Designing a minibinder for a PadR family transcriptional regulator

How can a small helical protein cover aromatic rings while satisfying the charges beside them? This site on a PadR family transcriptional regulator mixes tyrosines and a tryptophan with lysines, an arginine and a glutamate. Burying nonpolar surface is generally favorable, but taking water away from a charged group is costly unless a suitable partner replaces it.

Target sequence: MAKSTTLLQGTLDLLILHSLGRGPLHGYAIAQTIHLLSDEVLTVEEGSLYPALYRLELDGALSSSWGLSENNRKAKYYEITRRGRKLIADQHQAWDRLSAAVDRVLARQPQ

Starting binder, 76 residues: QRRLSRRQRAIEKAMRKIESQIDDEEFKRFLREALERGEDIDTFQRKVITTDPRFSALFFRFEEELFDIFEAVERA

The two are predicted to dock like this:
């Protein structure tokens, strides 16, 4: 696996915001959602998740509050904002352009 | 035998509890200093995130215990 933290960071933001589309989640649940939706291919490391959540909160894409999880454990919950929803659309378009470009490179013969 | 303030006793109790669960001496010192300053958990989390990815991972793993600790010290 390439050193994907920077590349995954941009992709990670999109995946985090998408995982919150159906309501607030605490951090573990966000990571689980990404893992499960990717058929267990993507594993979000703890050391990468919180910096991304904090940065997204500073950017106004998320808000957070403390609450109780389904197991009656205290956890910080994150909720997507209106700005966050707009960012999903923009980042999804950017991803579509990037993935198509990568596919074209891989499908063509180098000279 | 020294008599500690109620808050100082809460801090010592919190540190003993974490001692059994977290082996990272640097993180424990960072936590103790934050509690002694009267820092709230959200400010502590922010500083953890900007200090070291290892600290972020520890915060996430022990999120509930840390929440309870900060609440207990605040109420002391």
């Amino acid at each position: 696996m390439a050193k994907s933290t920077t590349l995954l960071q941009g992709t990670l933001d999109l995946l985090i915001l998408h995982s919150l589309g159906r309501g607030p989640l605490h951090g573990y649940a966000i990571a689980q959602t990404i893992h499960l939706l990717s058929d267990e291919v993507l594993t979000v490391e703890e050391g990468s998740l919180y910096p991304a959540l904090y940065r997204l909160e500073l950017d106004g894409a998320l808000s957070s509050s403390w609450g109780l999880s389904e197991n009656n454990r205290k956890a910080k919950y994150y909720e997507i904002t209106r700005r966050g929803r707009k960012l999903i659309a923009d980042q999804h378009q950017a991803w579509d352009r990037l993935s198509a470009a990568v596919d074209r490179v891989l499908a063509r013969q180098p000279q | 035998q020294r008599r500690l303030s109620r808050r100082q006793r809460a801090i010592e109790k919190a540190m003993r509890k974490i001692e059994s669960q977290i082996d990272d001496e640097e993180f424990k010192r960072f936590l103790r200093e934050a509690l002694e300053r009267g820092e709230d958990i959200d400010t502590f989390q922010r500083k953890v995130i900007t200090t070291d990815p290892r600290f972020s991972a520890l915060f996430f793993r022990f999120e509930e215990e840390l929440f309870d600790i900060f609440e207990a010290v605040e109420r002391a």

All structures and outcomes here are computed, so each verdict on binding is a prediction from a modeled interface, not a measurement. The binder meets the target through its third and fourth helices. Mutations always refer to the binder, and each design is made from and compared with the baseline, the best design so far.

Design 1. What does I49V+F60A do to the starting binder? Prediction: It outperforms the start in silico and becomes the baseline. On binder helix 3, Val49 keeps the packing that isoleucine made against target Tyr50 and Tyr54, but not Pro51. On helix 4, Ala60 still meets target Glu46 and Tyr50 while giving up Gly27 and Tyr28. Smaller side chains may let the helices settle more comfortably, but the contacts alone do not explain the gain.

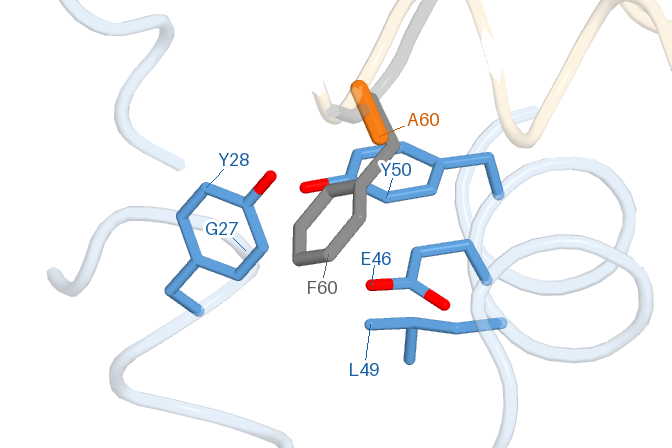
F60A beside target Tyr28, Glu46 and Tyr50, with the old side chain gray, the new one orange and target residues blue. Dashes in these pictures mark polar contacts in a single prediction; only those that persist from model to model count as bonds in the text.

Design 2. How does E65D+F67I, on helix 4, compare with the baseline? Prediction: The calculation disfavors it, and the baseline stays. Binder Asp65 keeps the salt bridge to target Arg73, and Ile67, like the phenylalanine, lies against target Trp66 and Lys74. Elsewhere, binder Asp42, Phe59 and Glu63 lose interactions with that tryptophan, which may outweigh new contacts with target Glu46, Gly47 and Tyr50.

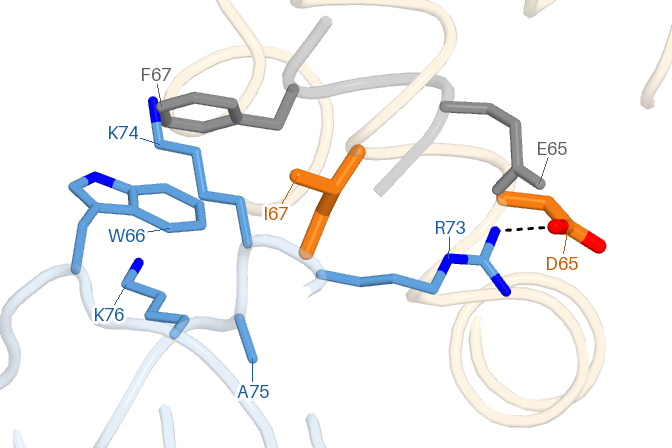
E65D+F67I with target Trp66, Arg73 and Lys74.

Design 3. Is V49I+F59Y+F67A expected to help or hurt? Prediction: It is expected to hurt and is set aside. In the baseline, binder Val49 touches target Tyr50 and Tyr54, and both phenylalanines touch target Trp66. The variant cannot be placed reliably, so its contacts are unknown. Alanine at 67 would leave less nonpolar surface to cover the tryptophan, one possible cause.

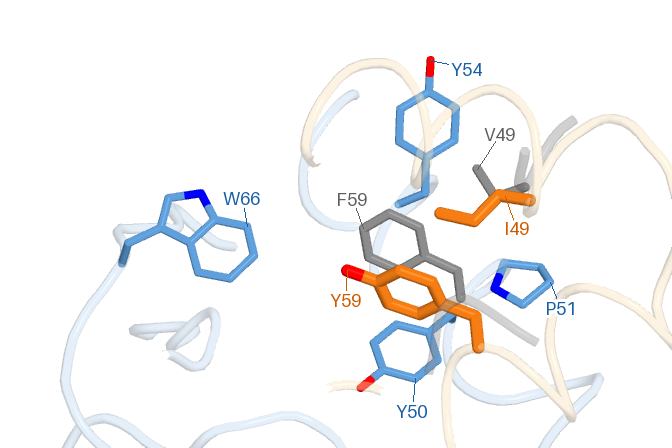
V49I+F59Y near target Tyr50, Pro51, Tyr54 and Trp66.

Design 4. What follows from Q45E+A57Q? Prediction: Predicted affinity falls, and neither mutation is kept. Binder Gln45 had a hydrogen bond to target Lys76, while binder Ala57 only grazed target Glu46. Glutamate might seem a natural partner for the lysine, but no dependable binding arrangement emerges. Burying charge near aromatic rings or crowding position 57 could be responsible.

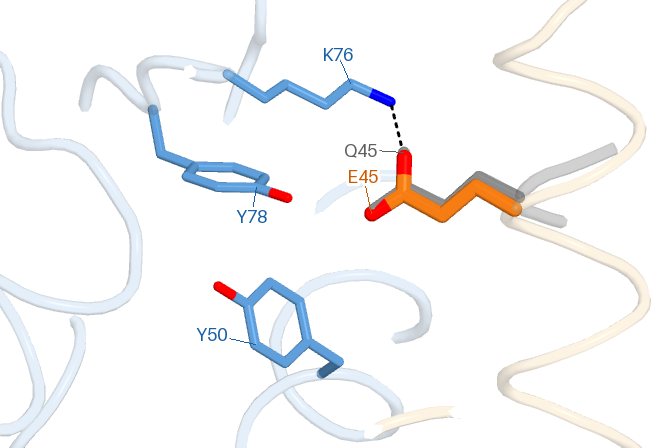
Q45E with target Tyr50, Lys76 and Tyr78.

Design 5. How does R46K+E65D+F67I fare? Prediction: It underperforms in silico, leaving the baseline unchanged. Lys46, on binder helix 3, rests on target Tyr54 as arginine did, and the other two positions also keep their partners. However, binder Phe59 and Glu63 again lose contact with target Trp66. Adding R46K does not rescue the pair from design 2.

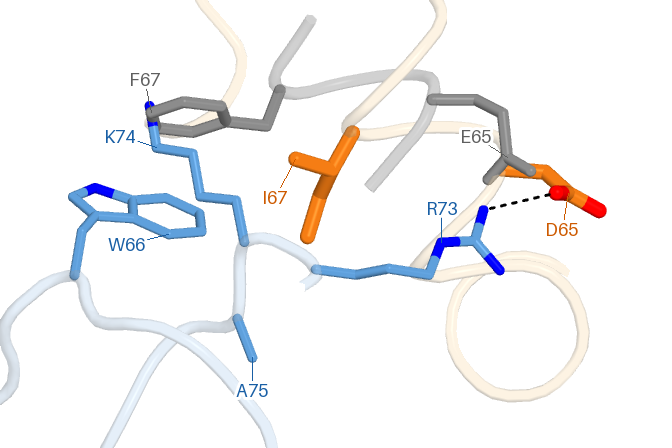
E65D+F67I alongside target Trp66, Arg73, Lys74 and Ala75.

Design 6. What is the effect of Q45M+P53T+E71F? Prediction: The predicted effect is positive, and all three mutations enter the baseline. Binder Met45 trades glutamine's hydrogen bond to target Lys76 for packing against target Tyr50, Trp66 and Lys76. Binder Thr53 settles onto target Gly47, which proline only brushed. Binder Phe71 reaches target Trp66 and Lys74, where glutamate had no lasting contact. Added nonpolar burial plausibly outweighs packing lost by binder Phe59 and Glu63, though no single mutation can take the credit.

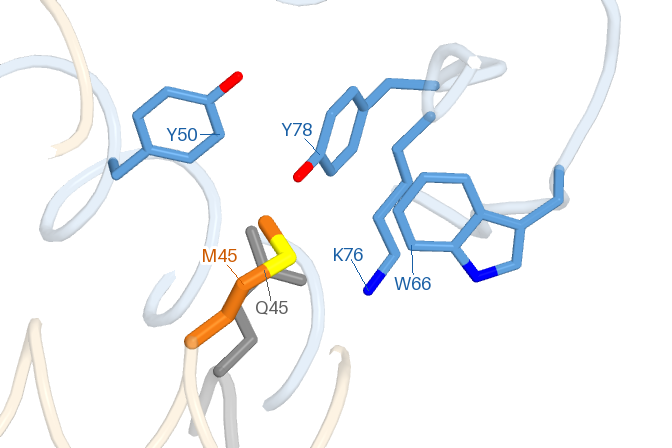
Q45M among target Tyr50, Trp66, Lys76 and Tyr78.

Design 7. What happens with R46K+F67I on this baseline? Prediction: Predicted affinity rises, and both mutations are carried forward. Binder Lys46 maintains the contact with target Tyr54. Binder Ile67 meets target Trp66 and Lys74, whereas the baseline's phenylalanine met Trp66 and Ala75, and binder Glu64 gains a hydrogen bond to target Asn71. The contrast with design 5 could reflect either the absence of E65D or the surroundings created in design 6.

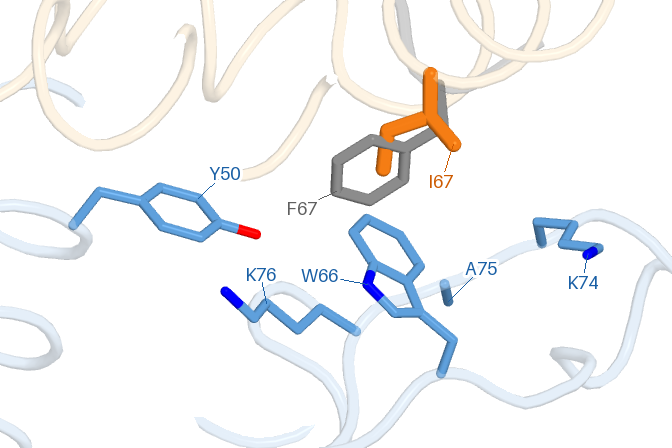
F67I near target Trp66, Lys74 and Ala75.

Design 8. Where does R61L+E65I+I67L stand against the baseline? Prediction: It is strongly disfavored by the calculation and is dropped. Binder Leu61 still touches target Glu46 but cannot replace arginine's salt bridge. Binder Ile65 loses the bridge to target Arg73, and Leu67 retains target Trp66 but not Lys74. Removing two charge pairs at once is a likely reason for the large setback.

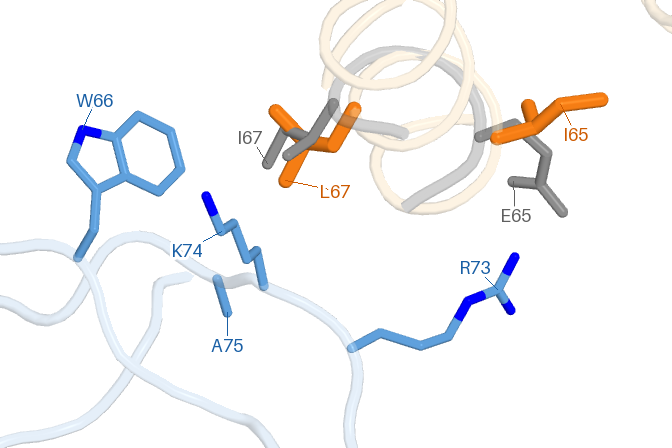
E65I+I67L with target Trp66, Arg73 and Lys74.

Design 9. Which way does A57G+E64S move predicted affinity? Prediction: It falls, so the baseline holds. Binder Gly57 lacks the methyl group that rested on target Glu46. Binder Ser64 scarcely reaches target Arg73, forfeiting glutamate's salt bridge there and its hydrogen bond to target Asn71. Both replacements are also poorer helix formers, which may add to the cost.

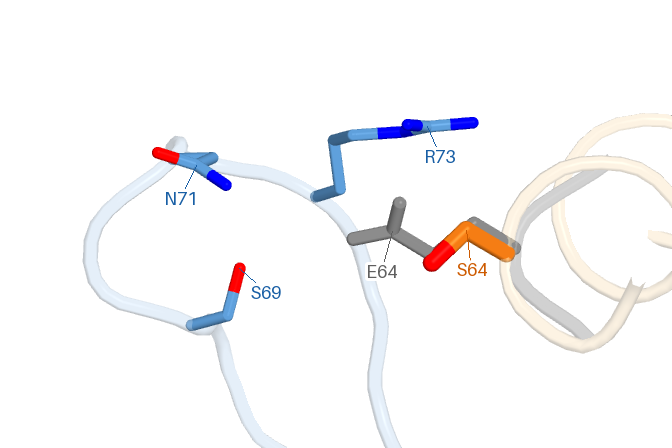
E64S beside target Ser69, Asn71 and Arg73.

Design 10. What does the calculation make of R61F+E63R+F71W? Prediction: The design underperforms by a wide margin and is not kept. In the baseline, binder Arg61 pairs with target Glu46, Glu63 hydrogen-bonds to target Tyr50, and Phe71 covers target Trp66 and Lys74. The variant has no trustworthy placement. Losing a salt bridge while adding positive charge near the target's lysines may be to blame, as may the larger ring.

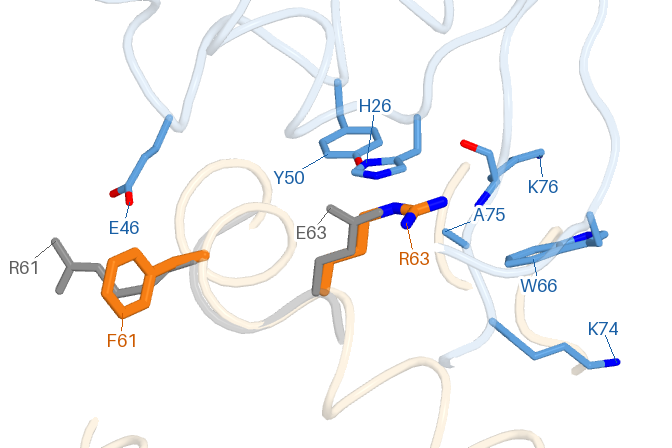
R61F+E63R overlaid on the baseline pose, with target Glu46, Tyr50, Trp66 and Lys76.

Design 11. Should K46R+R61Y+F71L help or hurt? Prediction: It is expected to hurt greatly, and the baseline remains. Binder Arg46 keeps the contact with target Tyr54, but Tyr61 makes only a glancing contact with target Glu46 in place of a salt bridge. Binder Leu71 holds target Lys74 while losing Trp66, and binder Glu64 loses its bond to target Asn71. Both charge pairing and aromatic coverage probably contribute.

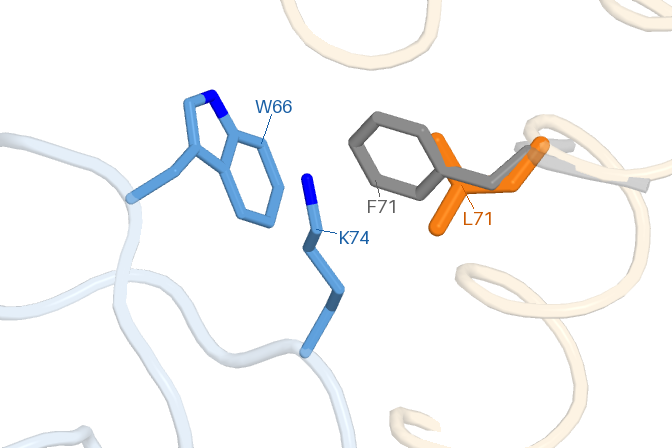
F71L next to target Trp66 and Lys74.

Design 12. How does E63A+E64W+D68W perform? Prediction: Predicted affinity falls sharply, and the mutations are discarded. The three acidic residues on binder helix 4 had supplied hydrogen bonds to target Tyr50 and Asn71 and salt bridges to target Arg73. Without them, the model finds no convincing complex. Bulky rings appear to be poor substitutes at this polar patch, although the alanine may share responsibility.

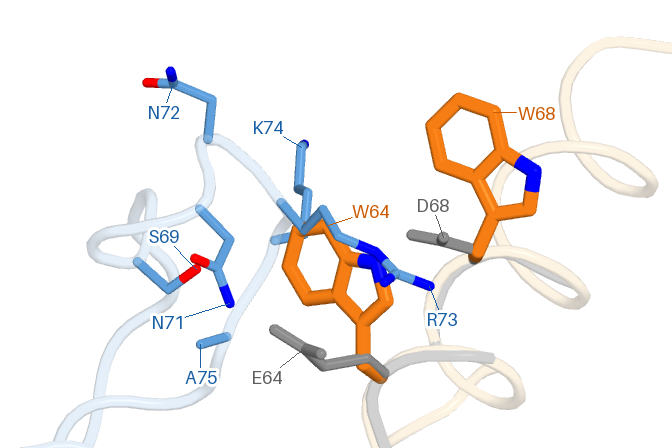
E64W+D68W overlaid on the baseline pose, near target Asn71, Arg73 and Lys74.

Design 13. What comes of M45F+E64Q+E65K? Prediction: The predicted effect is negative, so nothing is carried forward. Binder Phe45 touches target Tyr50 and Tyr54, abandoning methionine's contacts with target Trp66 and Lys76. Binder Gln64 stays against target Arg73 and bonds to the backbone of target Lys74, while binder Lys65 finds no stable partner. Both positions lose their salt bridges to the arginine, which the new contacts apparently cannot offset.

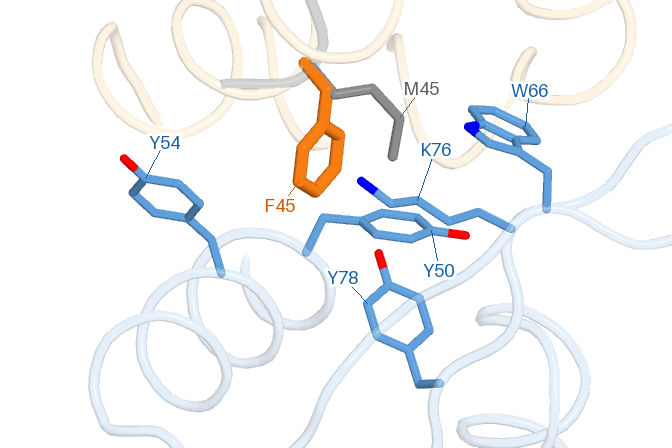
M45F among target Tyr50, Tyr54, Trp66 and Lys76.

Design 14. Is M45I+E65Y+D68Y favored or disfavored? Prediction: The calculation disfavors it, and the baseline stands. Of methionine's three partners, binder Ile45 keeps only target Trp66. Neither new tyrosine engages the target consistently, whereas both acids had paired with target Arg73. Shorter reach at 45 and lost charge attraction are both plausible causes.

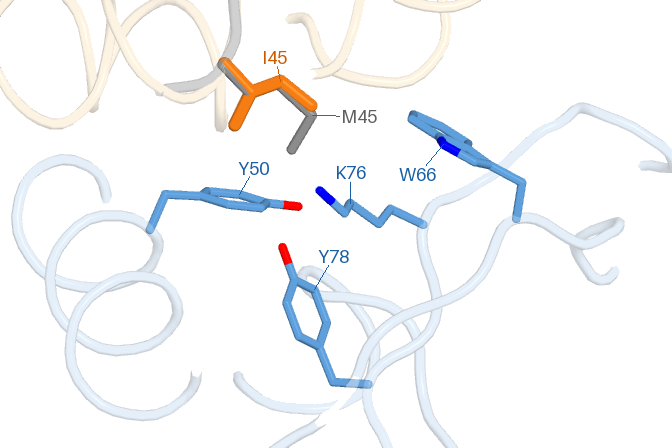
M45I with target Tyr50, Trp66, Lys76 and Tyr78.

Design 15. What does V49E+F59L do? Prediction: It underperforms severely in silico and is rejected. In the baseline, binder Val49 nestles against target Tyr50, Pro51 and Tyr54, and binder Phe59 also touches target Tyr50. The variant's position on the target is uncertain. A carboxylate would probably be costly to bury in this nonpolar patch, though its effect cannot be separated from losing the ring at 59.

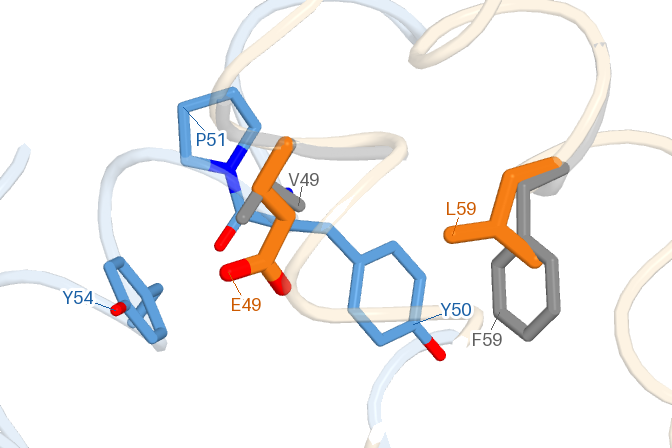
V49E+F59L overlaid on the baseline pose, with target Tyr50, Pro51 and Tyr54.

Design 16. How does D42T+R61S+E64P compare? Prediction: The predicted effect is strongly negative, and the baseline is retained. Binder Asp42, Arg61 and Glu64 had formed salt bridges with target Lys76, Glu46 and Arg73, respectively, and none of the replacements is charged. Proline may also distort helix 4. With no reliable model of the complex, these explanations remain inferences.

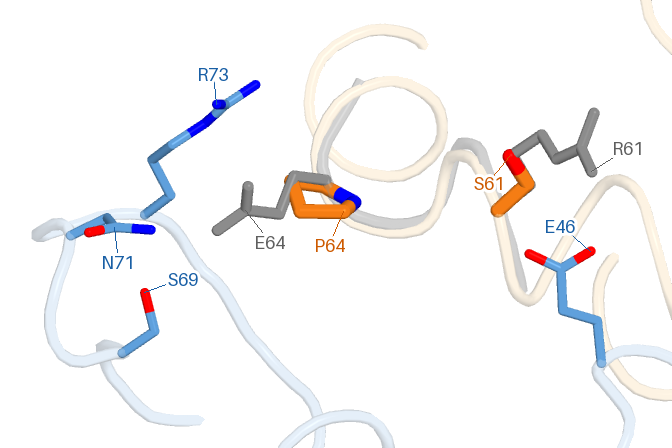
R61S+E64P overlaid on the baseline pose, near target Glu46, Asn71 and Arg73.

The best design overall is design 7, which far outperforms the start in silico and has a confidently modeled interface. It carries Q45M+R46K+I49V+P53T+F60A+F67I+E71F.

Final sequence: QRRLSRRQRAIEKAMRKIESQIDDEEFKRFLREALERGEDIDTFMKKVVTTDTRFSALFARFEEELIDIFFAVERA

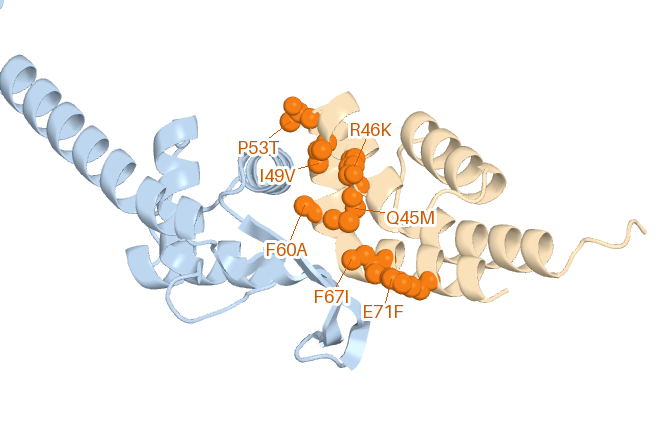
The final complex, with the target pale blue, the binder pale orange and side chains that differ from the start as orange spheres.

Because every design changes several residues, the preferences at individual positions are inferred. The predictions favor well-fitted nonpolar side chains over the target's aromatic rings. Binder Ile41, Met45, Ile67 and Phe71 surround target Trp66, with the flexible methionine also reaching target Tyr50 and Lys76. Binder Val49, Phe59 and a small Ala60 cover target Tyr50, while binder Lys46 and Thr53 lie against target Tyr54 and Gly47, respectively.

Around this core, the predictions favor complementary polar groups: binder Asp42 for target Lys76, binder Arg61 for target Glu46, binder Glu63 for target Tyr50, and acids at binder positions 64, 65 and 68 for target Arg73. Every design that replaces Arg61 is strongly disfavored. The calculations argue against trading these charges for hydrophobic bulk, placing acids at 45 or 49, thinning the cover over target Trp66, or introducing glycine or proline within helix 4.